# Antibody edits at the surface of a Streptomyces ANTAR domain protein

The binder, an antibody Fv, covered a charged, largely helical surface of an ANTAR domain-containing protein from Streptomyces, along with the adjoining loops. All structures and binding effects described here are estimates from structure prediction, and none was measured.

Target sequence: MAAAPELEVVQVLADAAALGLQNRRAYTRCRTLSGQLQEALSSRVRIEQAKGMLAERWGVRADQAFVALRQYARRRRLALDRAAGMVIEGAAADAELRREIDEGPEGPAWSPGHQGV

Starting design: VH: DVQLQESGPSLVKPSQTLSLTCSVTGDSIARRLNSWIRKFPGNRLEYMGYVSYLGDTNYNPSLKSRISITRDTSKNQYYLDLNSVTTEDTATYYCANRGGVYWGQGTLVTVSA VL: DIVLTQSPATLSVTPGNSVSLSCRASQSVNEILHWYQQKSHESPRLLIKYTTERNSGIPSRFSGSGSGTDFTLSINSVETEDFGMYFCQQRQSNPYTFGGGTKLEIK

Numbering runs sequentially along each chain, and binder residues are marked VH or VL. Each candidate was made from, and compared with, the template, meaning the best design up to that point.

## CDR-H1, CDR-H2 and the CDR-L2 region

With L to Q at VH position 54 and E to Q at VL position 53 in place, predicted binding was weaker than for the template. VH L54 had packed against target D63, Q64, V67 and W110, whereas the polar glutamine only grazed Q64 and V67. VL Q53 lost the salt bridge to target R99. Either loss could have been responsible.

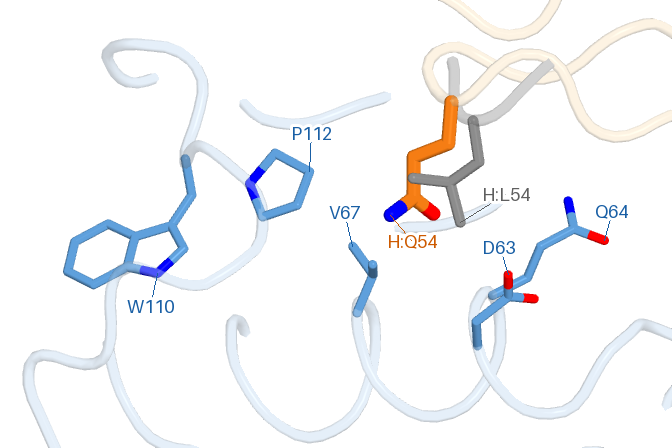
L to Q at VH position 54 near target D63, Q64, V67 and W110, with the old side chain gray, the new one orange and target residues blue. Here and below, any dashes link polar atoms that lie close in one sampled model; some don't hold up in repeat predictions, and the text doesn't count them.

R to K at VH position 32 and L to I at VH position 54 strongly disfavored binding in the model, which could not place the antibody reliably. VH R32 had hydrogen-bonded to the backbone of target E103 and P105. Lysine may not bridge both sites as a guanidinium group can, and isoleucine may fit poorly where leucine sat.

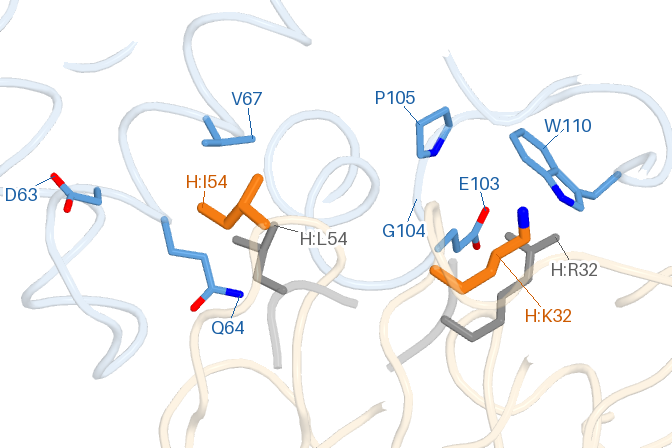
L to I at VH position 54 and R to K at VH position 32, with target Q64, V67, E103 and P105.

Introducing S to Y at VH position 28 and Y to F at VL position 50 raised the predicted affinity. VH S28 had made no lasting contact, but tyrosine reached the target's C-terminal loop, packing against A109, W110 and H114 to G116 and hydrogen-bonding to H114 and the S111 backbone. VL F50 gave up a hydrogen bond to target D102 while adding R98 to its packing on A95 and R99. The added surface plausibly helped, though neither edit was tested alone. This candidate became the template.

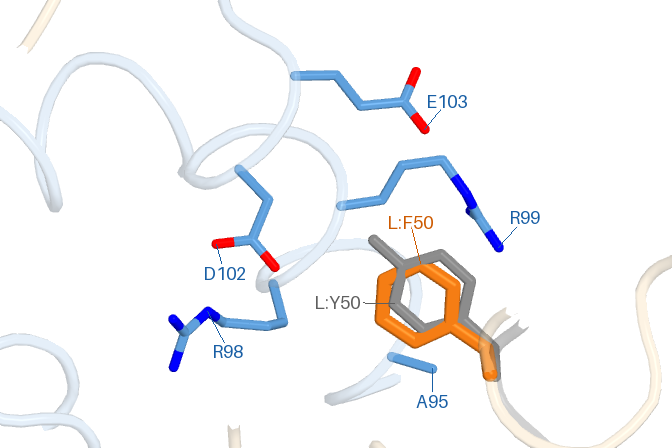
Y to F at VL position 50, with target A95, R98, R99 and D102.

Carrying Y to F at VH position 50 and K to M at VL position 49, the modelled complex appeared much less stable than the template. VH Y50 had packed on and hydrogen-bonded to target Q64. Without the hydroxyl, the ring only brushed V60 and Q64. In the framework, uncharged VL M49 could not keep the salt bridge to target E103, so two polar links were lost together.

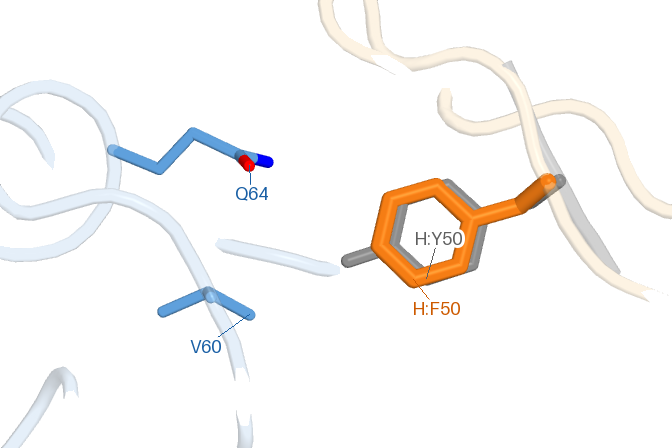
Y to F at VH position 50, with target V60 and Q64.

Once the binder acquired L to K at VH position 54 and F to I at VL position 50, the complex was expected to be far less stable. No dependable binding geometry emerged. Lysine brought a charge to the site beside target V67, and isoleucine removed the ring lying against target A95, R98 and R99. Both may have spoiled nonpolar packing.

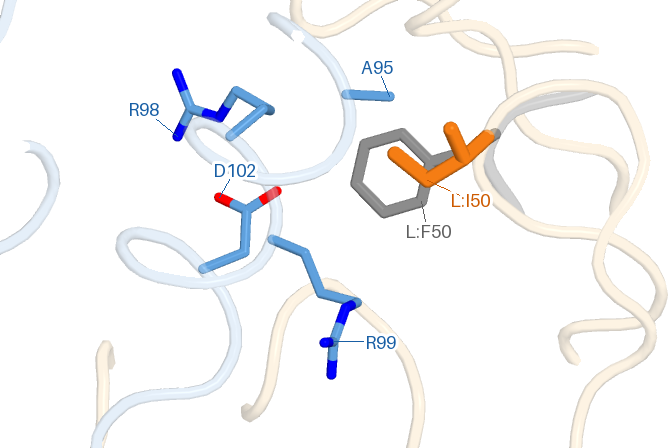
F to I at VL position 50, with target A95, R98 and R99.

What L to Q at VH position 54 and E to A at VL position 53 did was sharply reduce predicted binding. The placement was too uncertain to assign contacts. As in the first candidate, the edits removed both the leucine on target D63, Q64 and V67 and the charge partner of target R99.

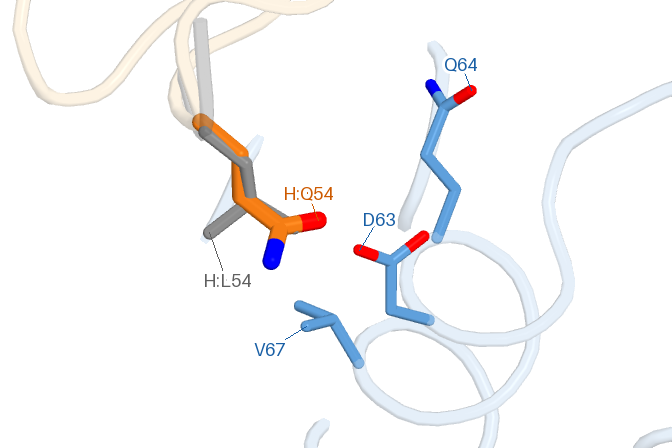
L to Q at VH position 54, with target D63, Q64 and V67.

With S to T at VH position 52 in place, computed binding was weaker than for the template. Threonine kept the serine's packing on target Q64 and added a hydrogen bond to it, but VH Y50 lost both its packing and its hydrogen bond there. The extra methyl group may have disturbed a snug arrangement, gaining one interaction at a neighbor's expense.

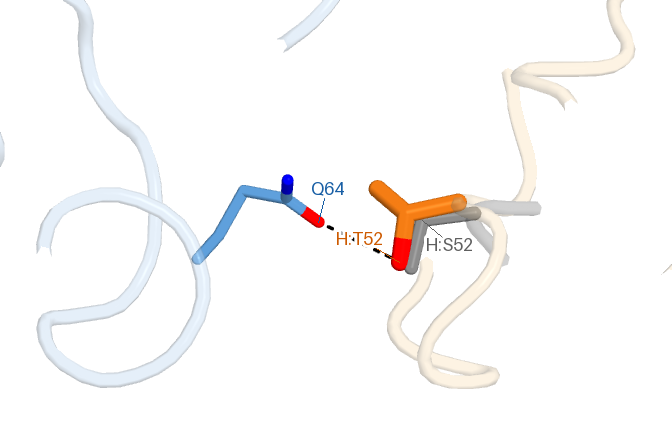
S to T at VH position 52, with target Q64.

## CDR-L1, CDR-L3 and the heavy-chain loops

E to K at VL position 31 and Y to W at VL position 96 disfavored predicted binding. VL E31 had only skimmed target A95, and lysine made no persistent contact. VL Y96 had hydrogen-bonded to target R98, whereas tryptophan lay loosely near R98 and D102. Losing the hydroxyl was a plausible cause, though the charge reversal may also have mattered.

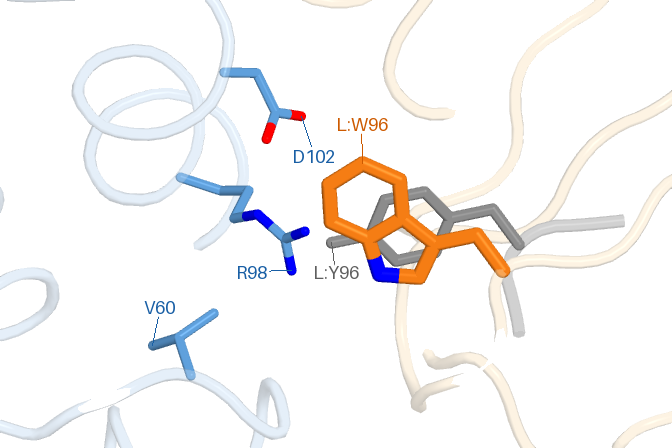
Y to W at VL position 96, with target V60, R98 and D102.

Introducing L to A at VH position 33 and G to R at VH position 99 greatly lowered the predicted affinity. The model settled on no clear arrangement. VH L33 had packed on target D102, and VH G99 had formed a backbone-to-backbone hydrogen bond with it. Alanine probably left a gap, while arginine may have been too bulky for so close an approach.

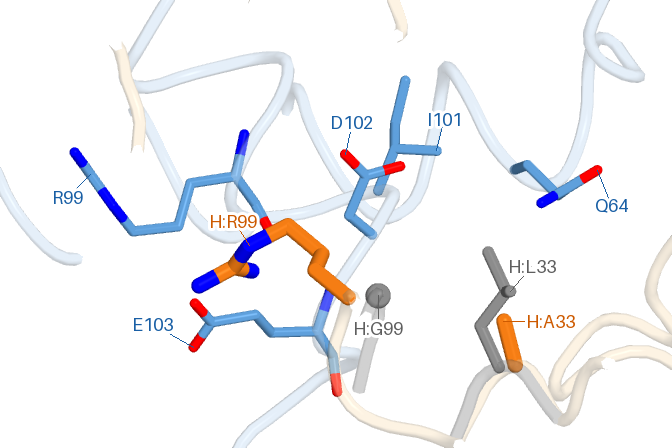
G to R at VH position 99 and L to A at VH position 33, overlaid on the template's pose, with target I101, D102 and E103.

Carrying R to W at VH position 31 and R to Y at VH position 98, the modelled complex appeared more stable than the template. VH R31 had hydrogen-bonded to the backbone of target E106 and packed on G107 and P108. Tryptophan covered the whole stretch from P105 to P108 and hydrogen-bonded to the G116 backbone. Prolines and glycine offer good surfaces for a flat ring, which may explain the gain. VH Y98 packed on target E103, as arginine had. Both edits entered the template.

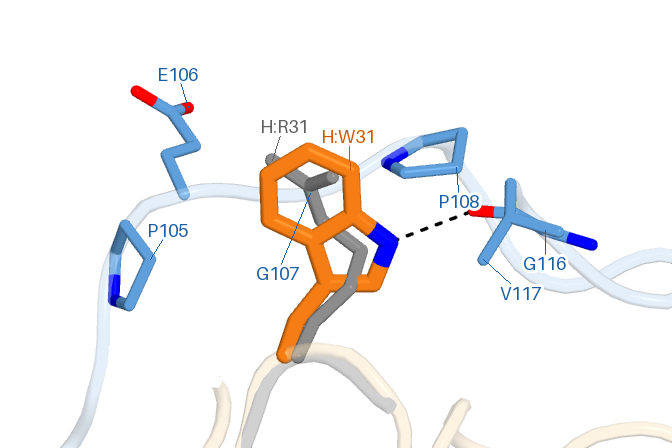
R to W at VH position 31, with target P105 to P108 and G116.

Once the binder acquired Y to S at VH position 28 and F to Y at VL position 50, the complex was expected to be much less stable. Both edits restored starting residues. VL Y50 kept its packing and regained the hydrogen bond to target D102, but VH S28 lost all contact with the C-terminal loop, including target P108, W110 and S111. This suggested that VH Y28 was the more valuable of the pair.

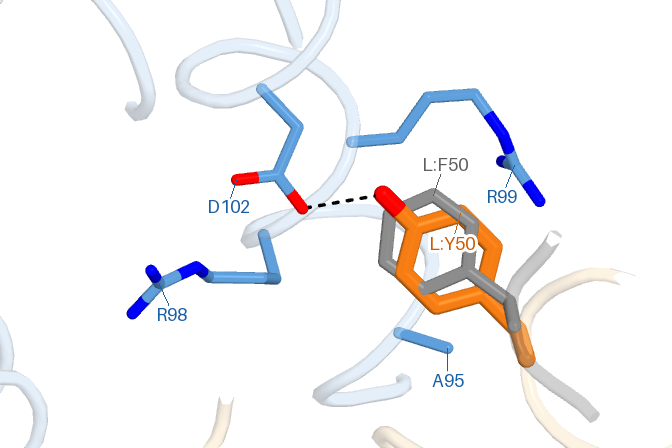
F to Y at VL position 50, with target A95, R98, R99 and D102.

What L to T at VH position 33 and E to M at VL position 31 did was markedly reduce computed binding. The antibody's position could not be resolved. In this template, VH L33 packed on target I101 and D102, and VL E31 packed on target A95 and hydrogen-bonded to its backbone. Threonine, like alanine earlier, may have been too short, but neither was tested alone.

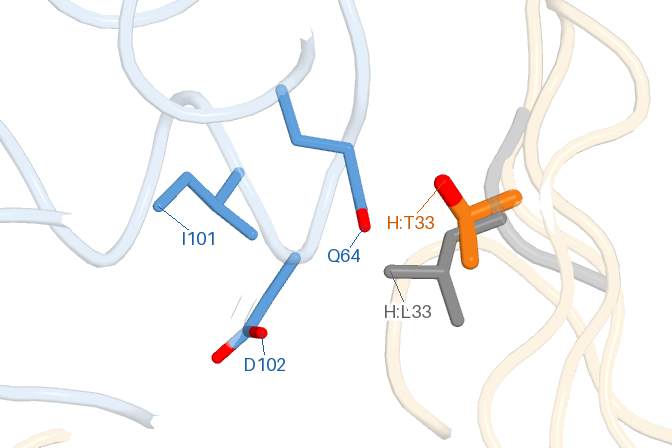
L to T at VH position 33, overlaid on the template's pose, with target Q64, I101 and D102.

With D to L at VH position 56 and Y to F at VH position 98 in place, predicted binding was weaker than for the template. VH L56 still packed on target R61 but lost the aspartate's salt bridge to it, while also removing a like charge near target D63. VH F98 packed on target E103 as before, leaving the salt bridge as the likelier cause.

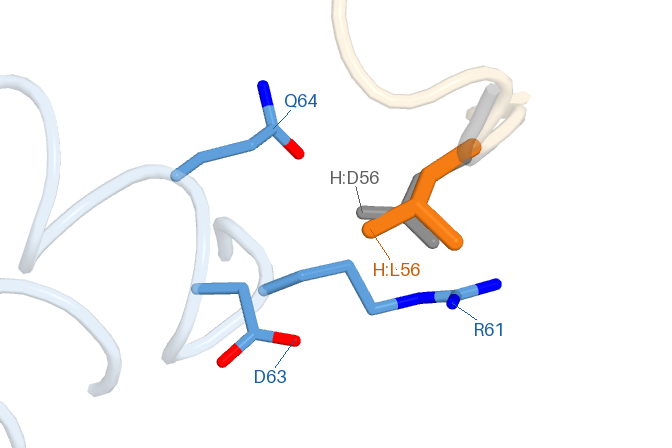
D to L at VH position 56, with target R61, D63 and Q64.

## Around target W110, R57 and E103

D to R at VH position 27 disfavored binding in the model. Both side chains made only marginal contact with target W110, and VH T25 gained packing on that residue. The contacts did not explain the decline.

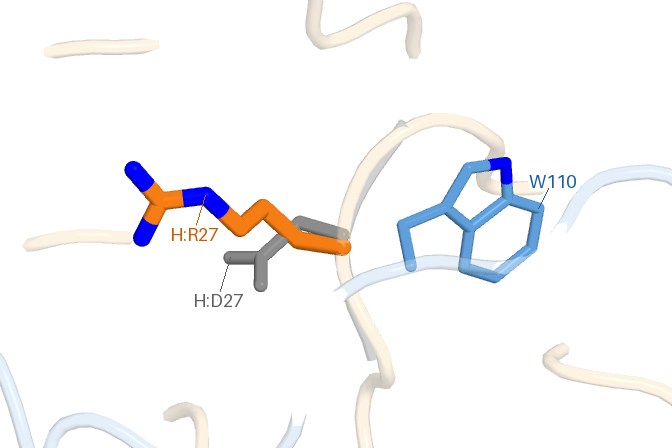
D to R at VH position 27, with target W110.

Introducing Q to E at VL position 92 raised the predicted affinity. Glutamine had hydrogen-bonded to the backbone of target R57, while glutamate formed a salt bridge with R57 and a hydrogen bond to W58. The gain most likely came from adding a complementary charge with little change in shape. The edit was carried into the template.

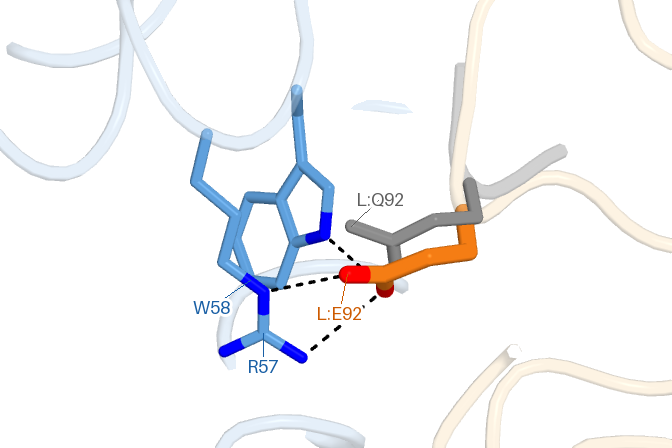
Q to E at VL position 92, with target R57 and W58.

Carrying D to N at VH position 27 and Y to R at VH position 53, the modelled complex appeared less stable than the template. VH N27 stayed at the fringe of target W110. VH Y53 had packed on target V67, G104 and P105 and hydrogen-bonded to the I101 backbone, whereas arginine kept only P105. Small gains elsewhere apparently did not offset the loss of a ring spanning helix and loop.

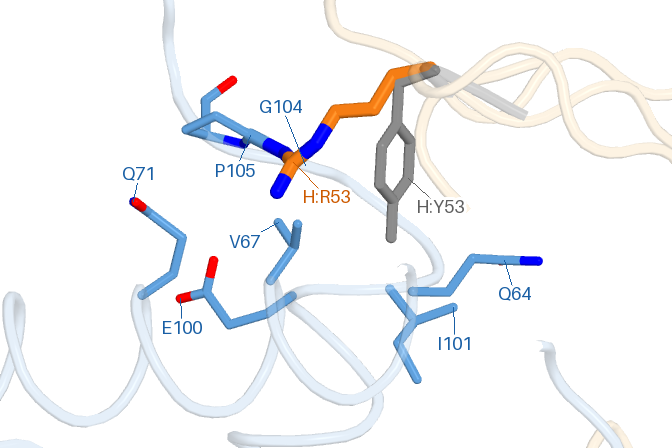
Y to R at VH position 53, with target V67, I101, G104 and P105.

Once the binder acquired Y to R at VH position 98, the complex was expected to be about as stable as before. Both residues packed on target E103, although VH R32 lost its hydrogen bond to the E103 backbone. This neutral reversal suggested that VH W31 had supplied most of their joint gain. The template kept the tyrosine.

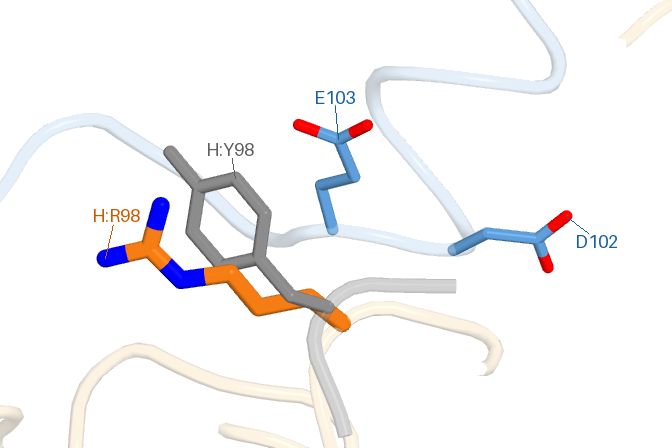
Y to R at VH position 98, with target D102 and E103.

## What the predictions favored

The best design carried VH Y28, W31 and Y98 with VL F50 and E92. Its interface was modelled with confidence, and its predicted binding was far better than that of the starting design.

Final design: VH: DVQLQESGPSLVKPSQTLSLTCSVTGDYIAWRLNSWIRKFPGNRLEYMGYVSYLGDTNYNPSLKSRISITRDTSKNQYYLDLNSVTTEDTATYYCANYGGVYWGQGTLVTVSA VL: DIVLTQSPATLSVTPGNSVSLSCRASQSVNEILHWYQQKSHESPRLLIKFTTERNSGIPSRFSGSGSGTDFTLSINSVETEDFGMYFCQQRESNPYTFGGGTKLEIK

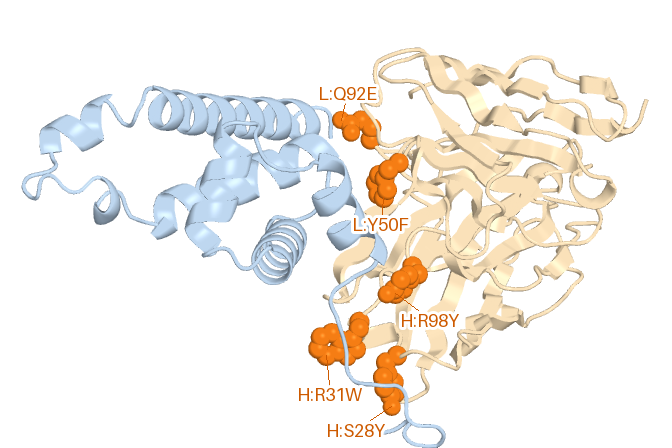
The final complex, with the target pale blue, the binder pale orange and side chains that differ from the start as orange spheres.

The predictions favored large aromatic side chains at VH positions 28 and 31, against the target loop from P105 to S111, and acidic residues opposite target arginines: VL E92 at R57, VH D56 at R61 and VL E53 at R99. They also favored keeping VH L33, Y53 and L54 and VL F50 for packing, the hydroxyls of VH Y50 and VL Y96 for target Q64 and R98, and VH R32 and G99 for backbone hydrogen bonds. Most of these preferences were inferred from paired edits. VH position 98 accepted tyrosine or arginine.

The predictions argued against shortening or replacing the packing leucines, removing salt-bridge partners, placing arginine at VH position 27, and adding bulk at VH positions 52 and 99, where a small side chain seemed to suit the close fit.